# Reading a nanobody interface with PurS

The starting design is a 126-residue nanobody that meets its target mainly through the CDR3 loop, with a smaller contribution from CDR1. The target is bacterial PurS, a subunit of phosphoribosylformylglycinamidine synthase. Every structure and effect described here is a prediction, and none comes from a binding measurement.

Target sequence: MYRAKIHVTLKKSVMDPQGATIRTALESMGYNGIHNVRMGKYLELDIDRPERKDAEKEVDEMCDRLLSNPVIEKYTYELEALK

Starting nanobody: QVQLVESGGGLVQAGDSLRLSCAASGRTSFLTAMAWFRQAPGKEREFVAAIILSSGTTYYADSVRGRFTISKDNAKNTVNLRMNSLKSEDTAIYYCAALTGFNFGYIPLPGAYRYWGQGTQVTVSS

Computed backbone of the complex, before any changes:
Amino acid sequence: MYRAKIHVTLKKSVMDPQGATIRTALESMGYNGIHNVRMGKYLELDIDRPERKDAEKEVDEMCDRLLSNPVIEKYTYELEALK
Amino acid sequence: QVQLVESGGGLVQAGDSLRLSCAASGRTSFLTAMAWFRQAPGKEREFVAAIILSSGTTYYADSVRGRFTISKDNAKNTVNLRMNSLKSEDTAIYYCAALTGFNFGYIPLPGAYRYWGQGTQVTVSS
């Protein structure tokens, strides 16, 4: 069994209105010099596969097909073997 | 591997109603939202309405709010746009679009949509 640790973030070329709103709020609170605030998503899931290669293939498919919007987002993942 | 096919366009008079349908086929279980966009001659493609498929949450452009209604029919795997009180300004090619993932902060942006239909013409004469 493997634990997939998945990050889904916006592509560099995509404007991040949530990040911009956070930056503005931080500045209004007195935190100066804040730049390039970017929001992302973190997902964890456990997948019951005996071989790492099979787990990686399926996690990659899940990320591309459902867990991200590949037009505006990119994803990375790491697998951790579980006992 | 999603195909979207629009239907229901046509020529109508101002004040009339029209119903557009978008049929989705292929790997549709991965779609998380569907939307309608429109493009009039000489203009940019603009957002009309969207629906999040899991929750039924809807979004509308200000120009159509109160006149247009987006809904889904899970049994037929379709999304519909009912257009009431049509105006000549509503004349456009209407496109169905769909996206994946759970980032719904970009619903009004055509650049966020992964799949597109071919479009159906709606013409509103005065």

Residues are numbered sequentially along each chain, without an antibody numbering scheme. CDR3 lies along the target's D64–L67 helical segment and the S68–I72 loop, reaching strand residue E73 and a patch around L10, V14, M15 and P17. In CDR1, the binder's R27 and F30 sit near target R65. Each variant makes one change to the parent sequence, meaning the best design so far.

## 1. G101→H

Problem: Binder G101, in CDR3, forms backbone-to-backbone hydrogen bonds with target L66 and S68. What does G101→H do?

Solution: The change is expected to reduce affinity greatly. The complex cannot be modelled with confidence. Glycine probably allows a close backbone approach that leaves no room for a histidine ring.

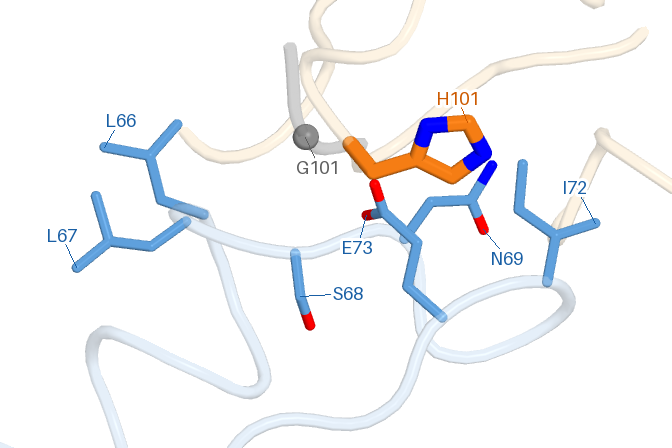
G101→H is overlaid on the parent's pose near target L66, S68 and N69, with the old side chain gray, the new one orange and target residues blue. These views use one predicted model apiece and draw its polar contacts as dashes; the discussion ignores those that don't recur across predictions.

## 2. R114→A

Problem: Binder R114, in CDR3, forms a salt bridge with target D64, hydrogen-bonds to its backbone and rests against P70 and V71. How does R114→A fare?

Solution: Affinity is expected to stay about the same, so the parent stands. Alanine only grazes V71, and binder Y106 loses its packing against target M15. The salt bridge may be worth little because water competes for both charges.

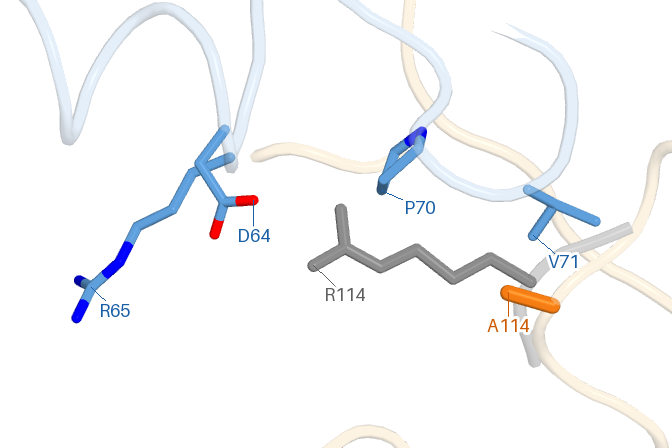
R114→A is shown with target D64, P70 and V71.

## 3. F102→I

Problem: Binder F102, in CDR3, lies against L66 and L67 of the target helix. What follows from F102→I?

Solution: A large reduction in affinity is expected, and no reliable binding arrangement emerges. Isoleucine is also hydrophobic, but its shorter, branched shape probably cannot cover the leucines as a flat ring does.

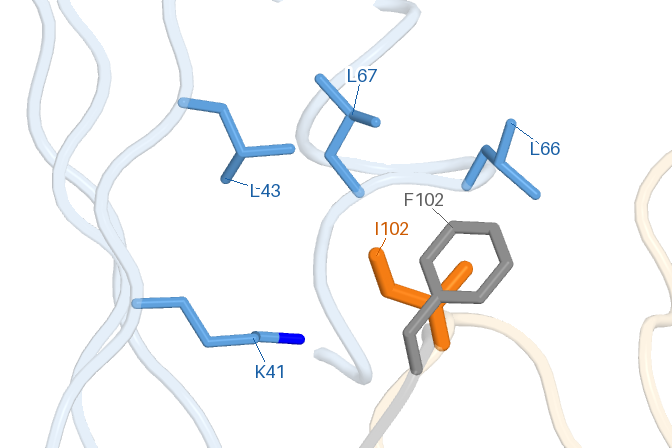
F102→I is shown with target K41, L43, L66 and L67.

## 4. F30→G

Problem: Binder F30, in CDR1, rests against target R65. What is the effect of F30→G?

Solution: This change is expected to enhance affinity greatly, and the variant becomes the parent sequence. G30 only brushes R65 and L66, but binder R27 and T100 now lie against R65, while Y106 loses its packing against target M15. Removing the ring may let both loops settle around R65.

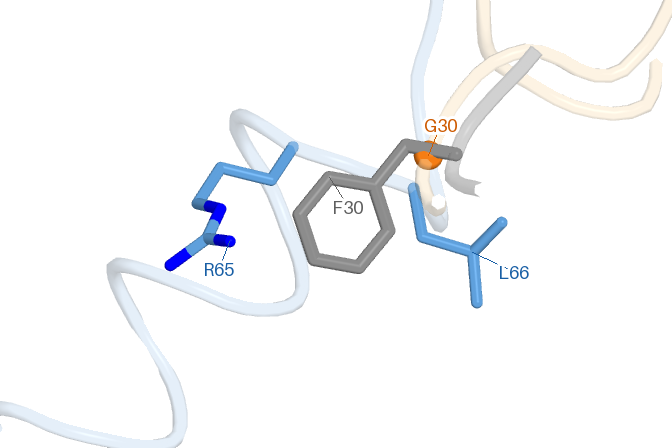
F30→G is shown with target R65 and L66.

## 5. G111→A

Problem: Binder G111, in CDR3, makes only glancing contact with target V71 and I72. What does G111→A do?

Solution: No appreciable change in affinity is expected, and the parent is kept. Alanine makes the same faint contacts, while binder N103 loses its hydrogen bond to target E73. The position seems too peripheral for a methyl group to matter.

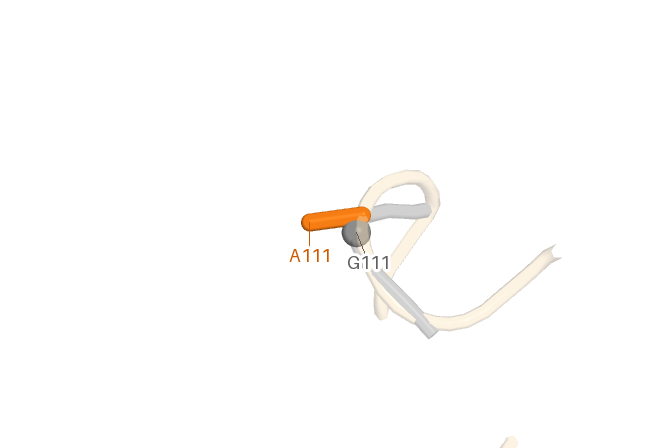
G111→A is shown with no target residue close enough to be drawn.

## 6. G30→D

Problem: Binder G30 lightly touches target R65 and L66. How does G30→D compare?

Solution: Aspartate is expected to reduce affinity, so glycine stays. D30 lies against R65 and forms a salt bridge with it, but binder T100 loses its contact with that arginine. As with phenylalanine, a side chain here may obstruct a closer fit, even when its charge is complementary.

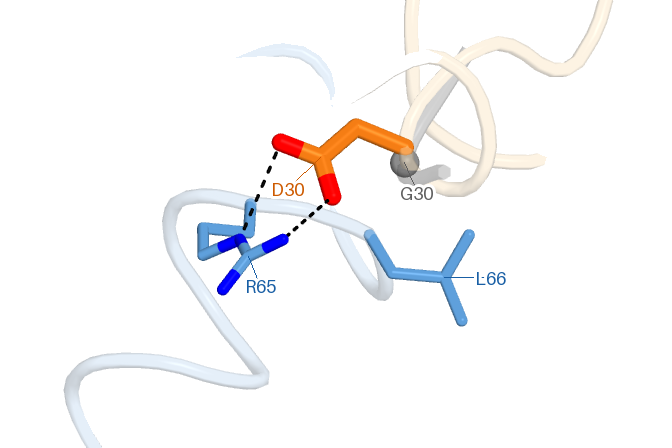
G30→D is shown with target R65 and L66.

## 7. F102→N

Problem: The ring of binder F102 covers target L66 and L67. What happens with F102→N?

Solution: Affinity is expected to fall sharply, and the model gives no trustworthy placement. A small polar amide is probably a poor partner for two leucines.

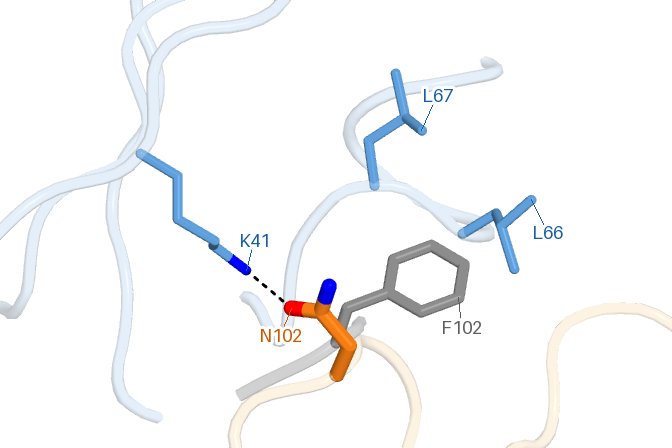
F102→N is shown with target K41, L66 and L67.

## 8. G111→Y

Problem: Binder G111 sits at the fringe of target V71 and I72. What does G111→Y bring?

Solution: Expected affinity is essentially unchanged, and glycine is retained. Tyrosine settles against I72 with no evident gain. Together with the alanine result, this suggests an open position where size matters little.

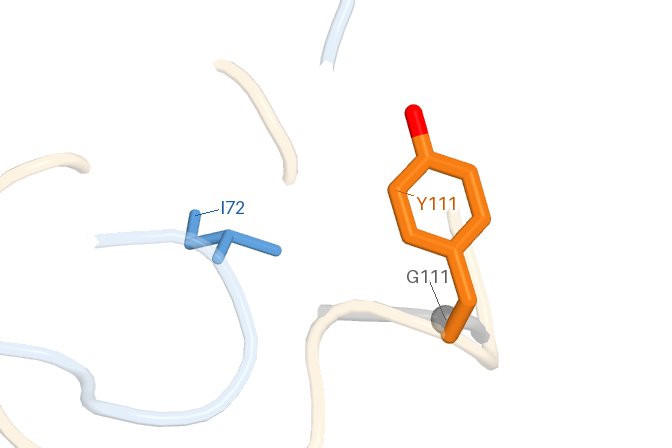
G111→Y is shown with target I72.

## 9. F102→L

Problem: Binder F102 contacts the target's L66 and L67. How does F102→L fare?

Solution: Leucine is expected to reduce affinity greatly. It only skims target K41 and L66 and loses the contact with L67. With isoleucine and asparagine faring similarly, the site appears to need the ring's size and shape as well as its hydrophobicity.

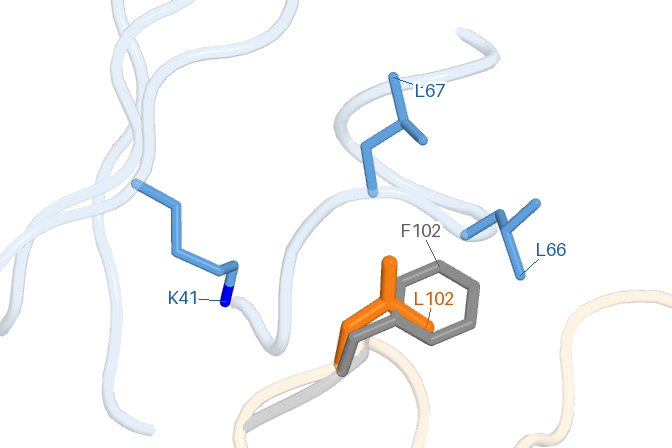
F102→L is shown with target K41, L66 and L67.

## 10. Y106→L

Problem: Binder Y106, in CDR3, nestles among target L10, V14, P17 and I72 and hydrogen-bonds to the M15 backbone. What is the effect of Y106→L?

Solution: The variant is expected to bind about as well as the parent, which is kept. Leucine retains only the P17 contact, and binder N103 loses its bond to target E73. Binder F102 gains packing and a backbone hydrogen bond with target K41, which may offset those losses.

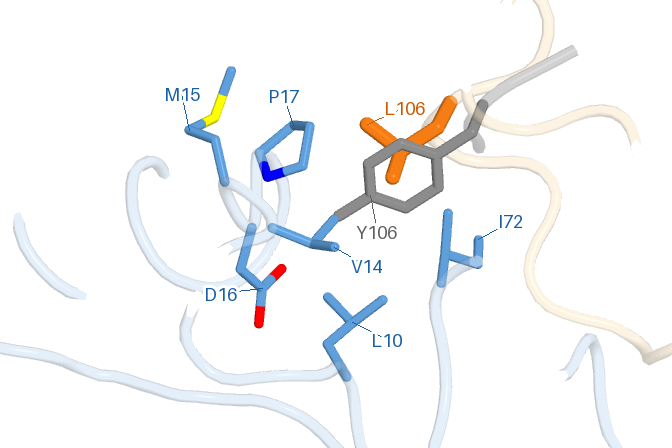
Y106→L is shown with target L10, V14, M15, P17 and I72.

## 11. G101→W

Problem: The backbone of binder G101 pairs with those of target L66 and S68. What follows from G101→W?

Solution: A steep reduction in affinity is expected, with no dependable model of the complex. Like histidine, tryptophan is probably too bulky to let the backbones meet.

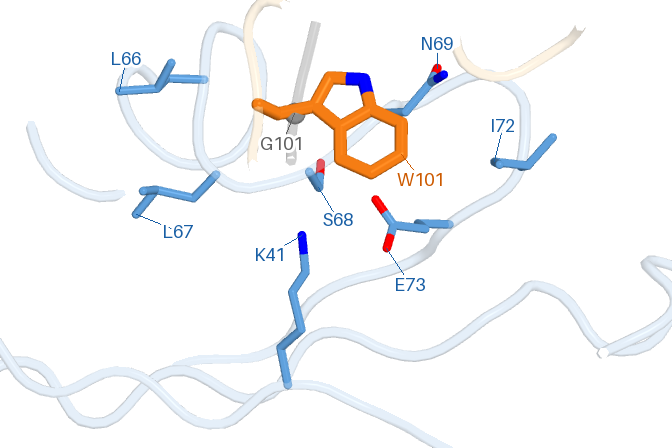
G101→W is shown with target L66, L67, S68, N69 and I72.

## 12. L99→P

Problem: Binder L99, near the start of CDR3, just brushes target N69. What does L99→P do?

Solution: Proline is expected to reduce affinity greatly, and the nanobody's placement becomes uncertain. Losing so faint a contact hardly explains this. Proline restricts the backbone and lacks an amide hydrogen, so it may distort the loop leading into binder residues 100–102.

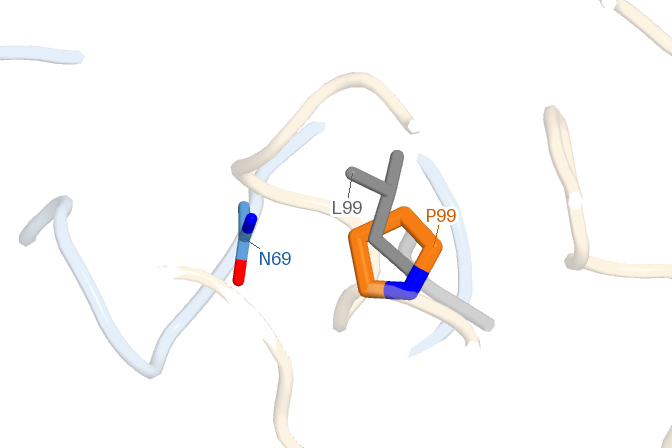
L99→P is overlaid on the parent's pose beside target N69.

## 13. T100→P

Problem: Binder T100, in CDR3, lies against target R65 and hydrogen-bonds to the S68 backbone. How does T100→P compare?

Solution: Affinity is expected to drop substantially. Proline rests against target N69 instead, giving up both of threonine's interactions, and neighbouring G101 also loses its bond to S68. The rigid ring likely disrupts the pairing with the target loop.

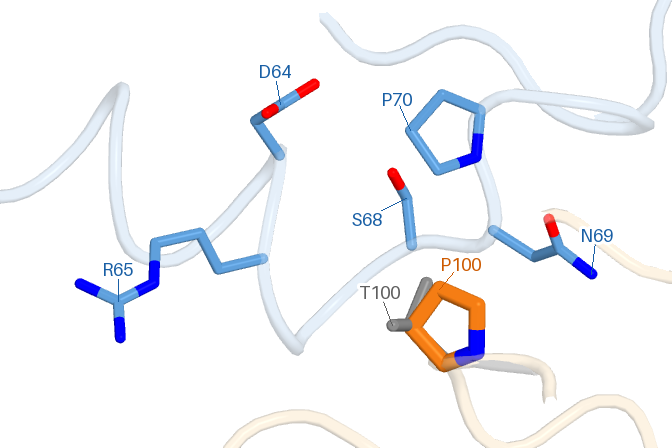
T100→P is shown with target R65, S68 and N69.

## 14. Y106→F

Problem: Binder Y106 touches target L10, V14, P17 and I72 and hydrogen-bonds to the backbone of M15. What happens with Y106→F?

Solution: The change is expected to leave affinity much as it is, and tyrosine stays. Phenylalanine keeps the nonpolar contacts, but the M15 bond disappears, as does the bond from binder N103 to target E73. As the leucine variant also suggests, neither bond seems essential.

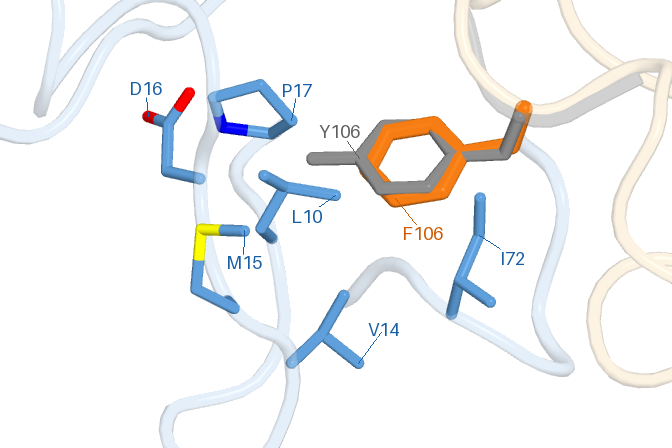
Y106→F is shown with target L10, V14, M15, P17 and I72.

## 15. L99→I

Problem: Binder L99 makes marginal contact with target N69. What is the effect of L99→I?

Solution: Isoleucine is expected to enhance affinity, and this variant becomes the parent sequence. It still only brushes N69, so the contacts do not explain the gain. Its branching close to the backbone may steady a loop shape that proline disturbs.

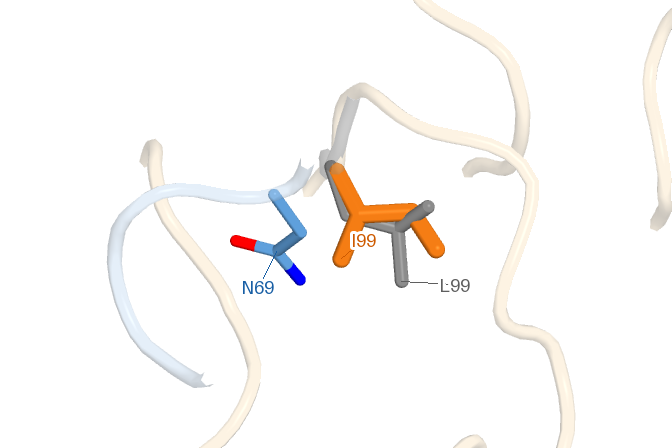
L99→I is shown with target N69.

## 16. T32→I

Problem: Binder T32, in CDR1, grazes target L66. What does T32→I do?

Solution: A large reduction in affinity is expected, and no confident binding arrangement is found, so threonine stays. The light original contact offers little explanation. Isoleucine may crowd the neighbouring loop, or the threonine hydroxyl may help hold CDR1 in shape.

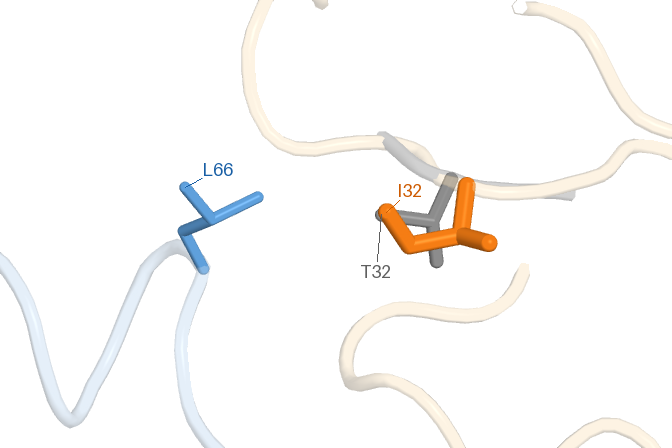
T32→I is shown with target L66.

## The resulting design

The best design carries F30→G and L99→I. It is expected to bind much more strongly than the starting nanobody, and its interface is modelled with moderate confidence.

Final nanobody: QVQLVESGGGLVQAGDSLRLSCAASGRTSGLTAMAWFRQAPGKEREFVAAIILSSGTTYYADSVRGRFTISKDNAKNTVNLRMNSLKSEDTAIYYCAAITGFNFGYIPLPGAYRYWGQGTQVTVSS

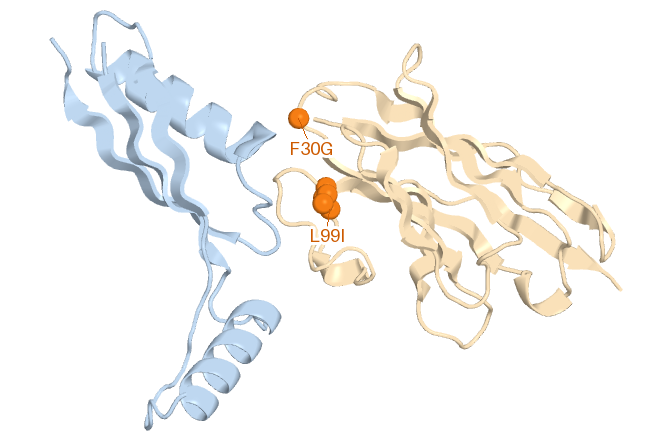
The final complex is shown with the target pale blue, the binder pale orange and the side chains that differ from the start as orange spheres.

## What PurS wants from a binder

The predictions favor an interface built on binder residues 100–102, set against target R65–S68. Threonine at 100 lies against R65 and bonds to S68, glycine at 101 permits backbone pairing with L66 and S68, and phenylalanine at 102 covers L66 and L67. Around this core, they favor isoleucine over leucine at 99, glycine at 30 and threonine at 32.

The models are more tolerant elsewhere. Binder position 106 accepts tyrosine, phenylalanine or leucine, position 111 accepts small or large residues, and the salt bridge from R114 to target D64 appears dispensable.

The predictions argue against proline at 99 or 100, bulky rings at 101, smaller nonaromatic residues at 102 and isoleucine at 32. At position 30, they favor leaving room beside target R65 over supplying either a ring or an opposite charge.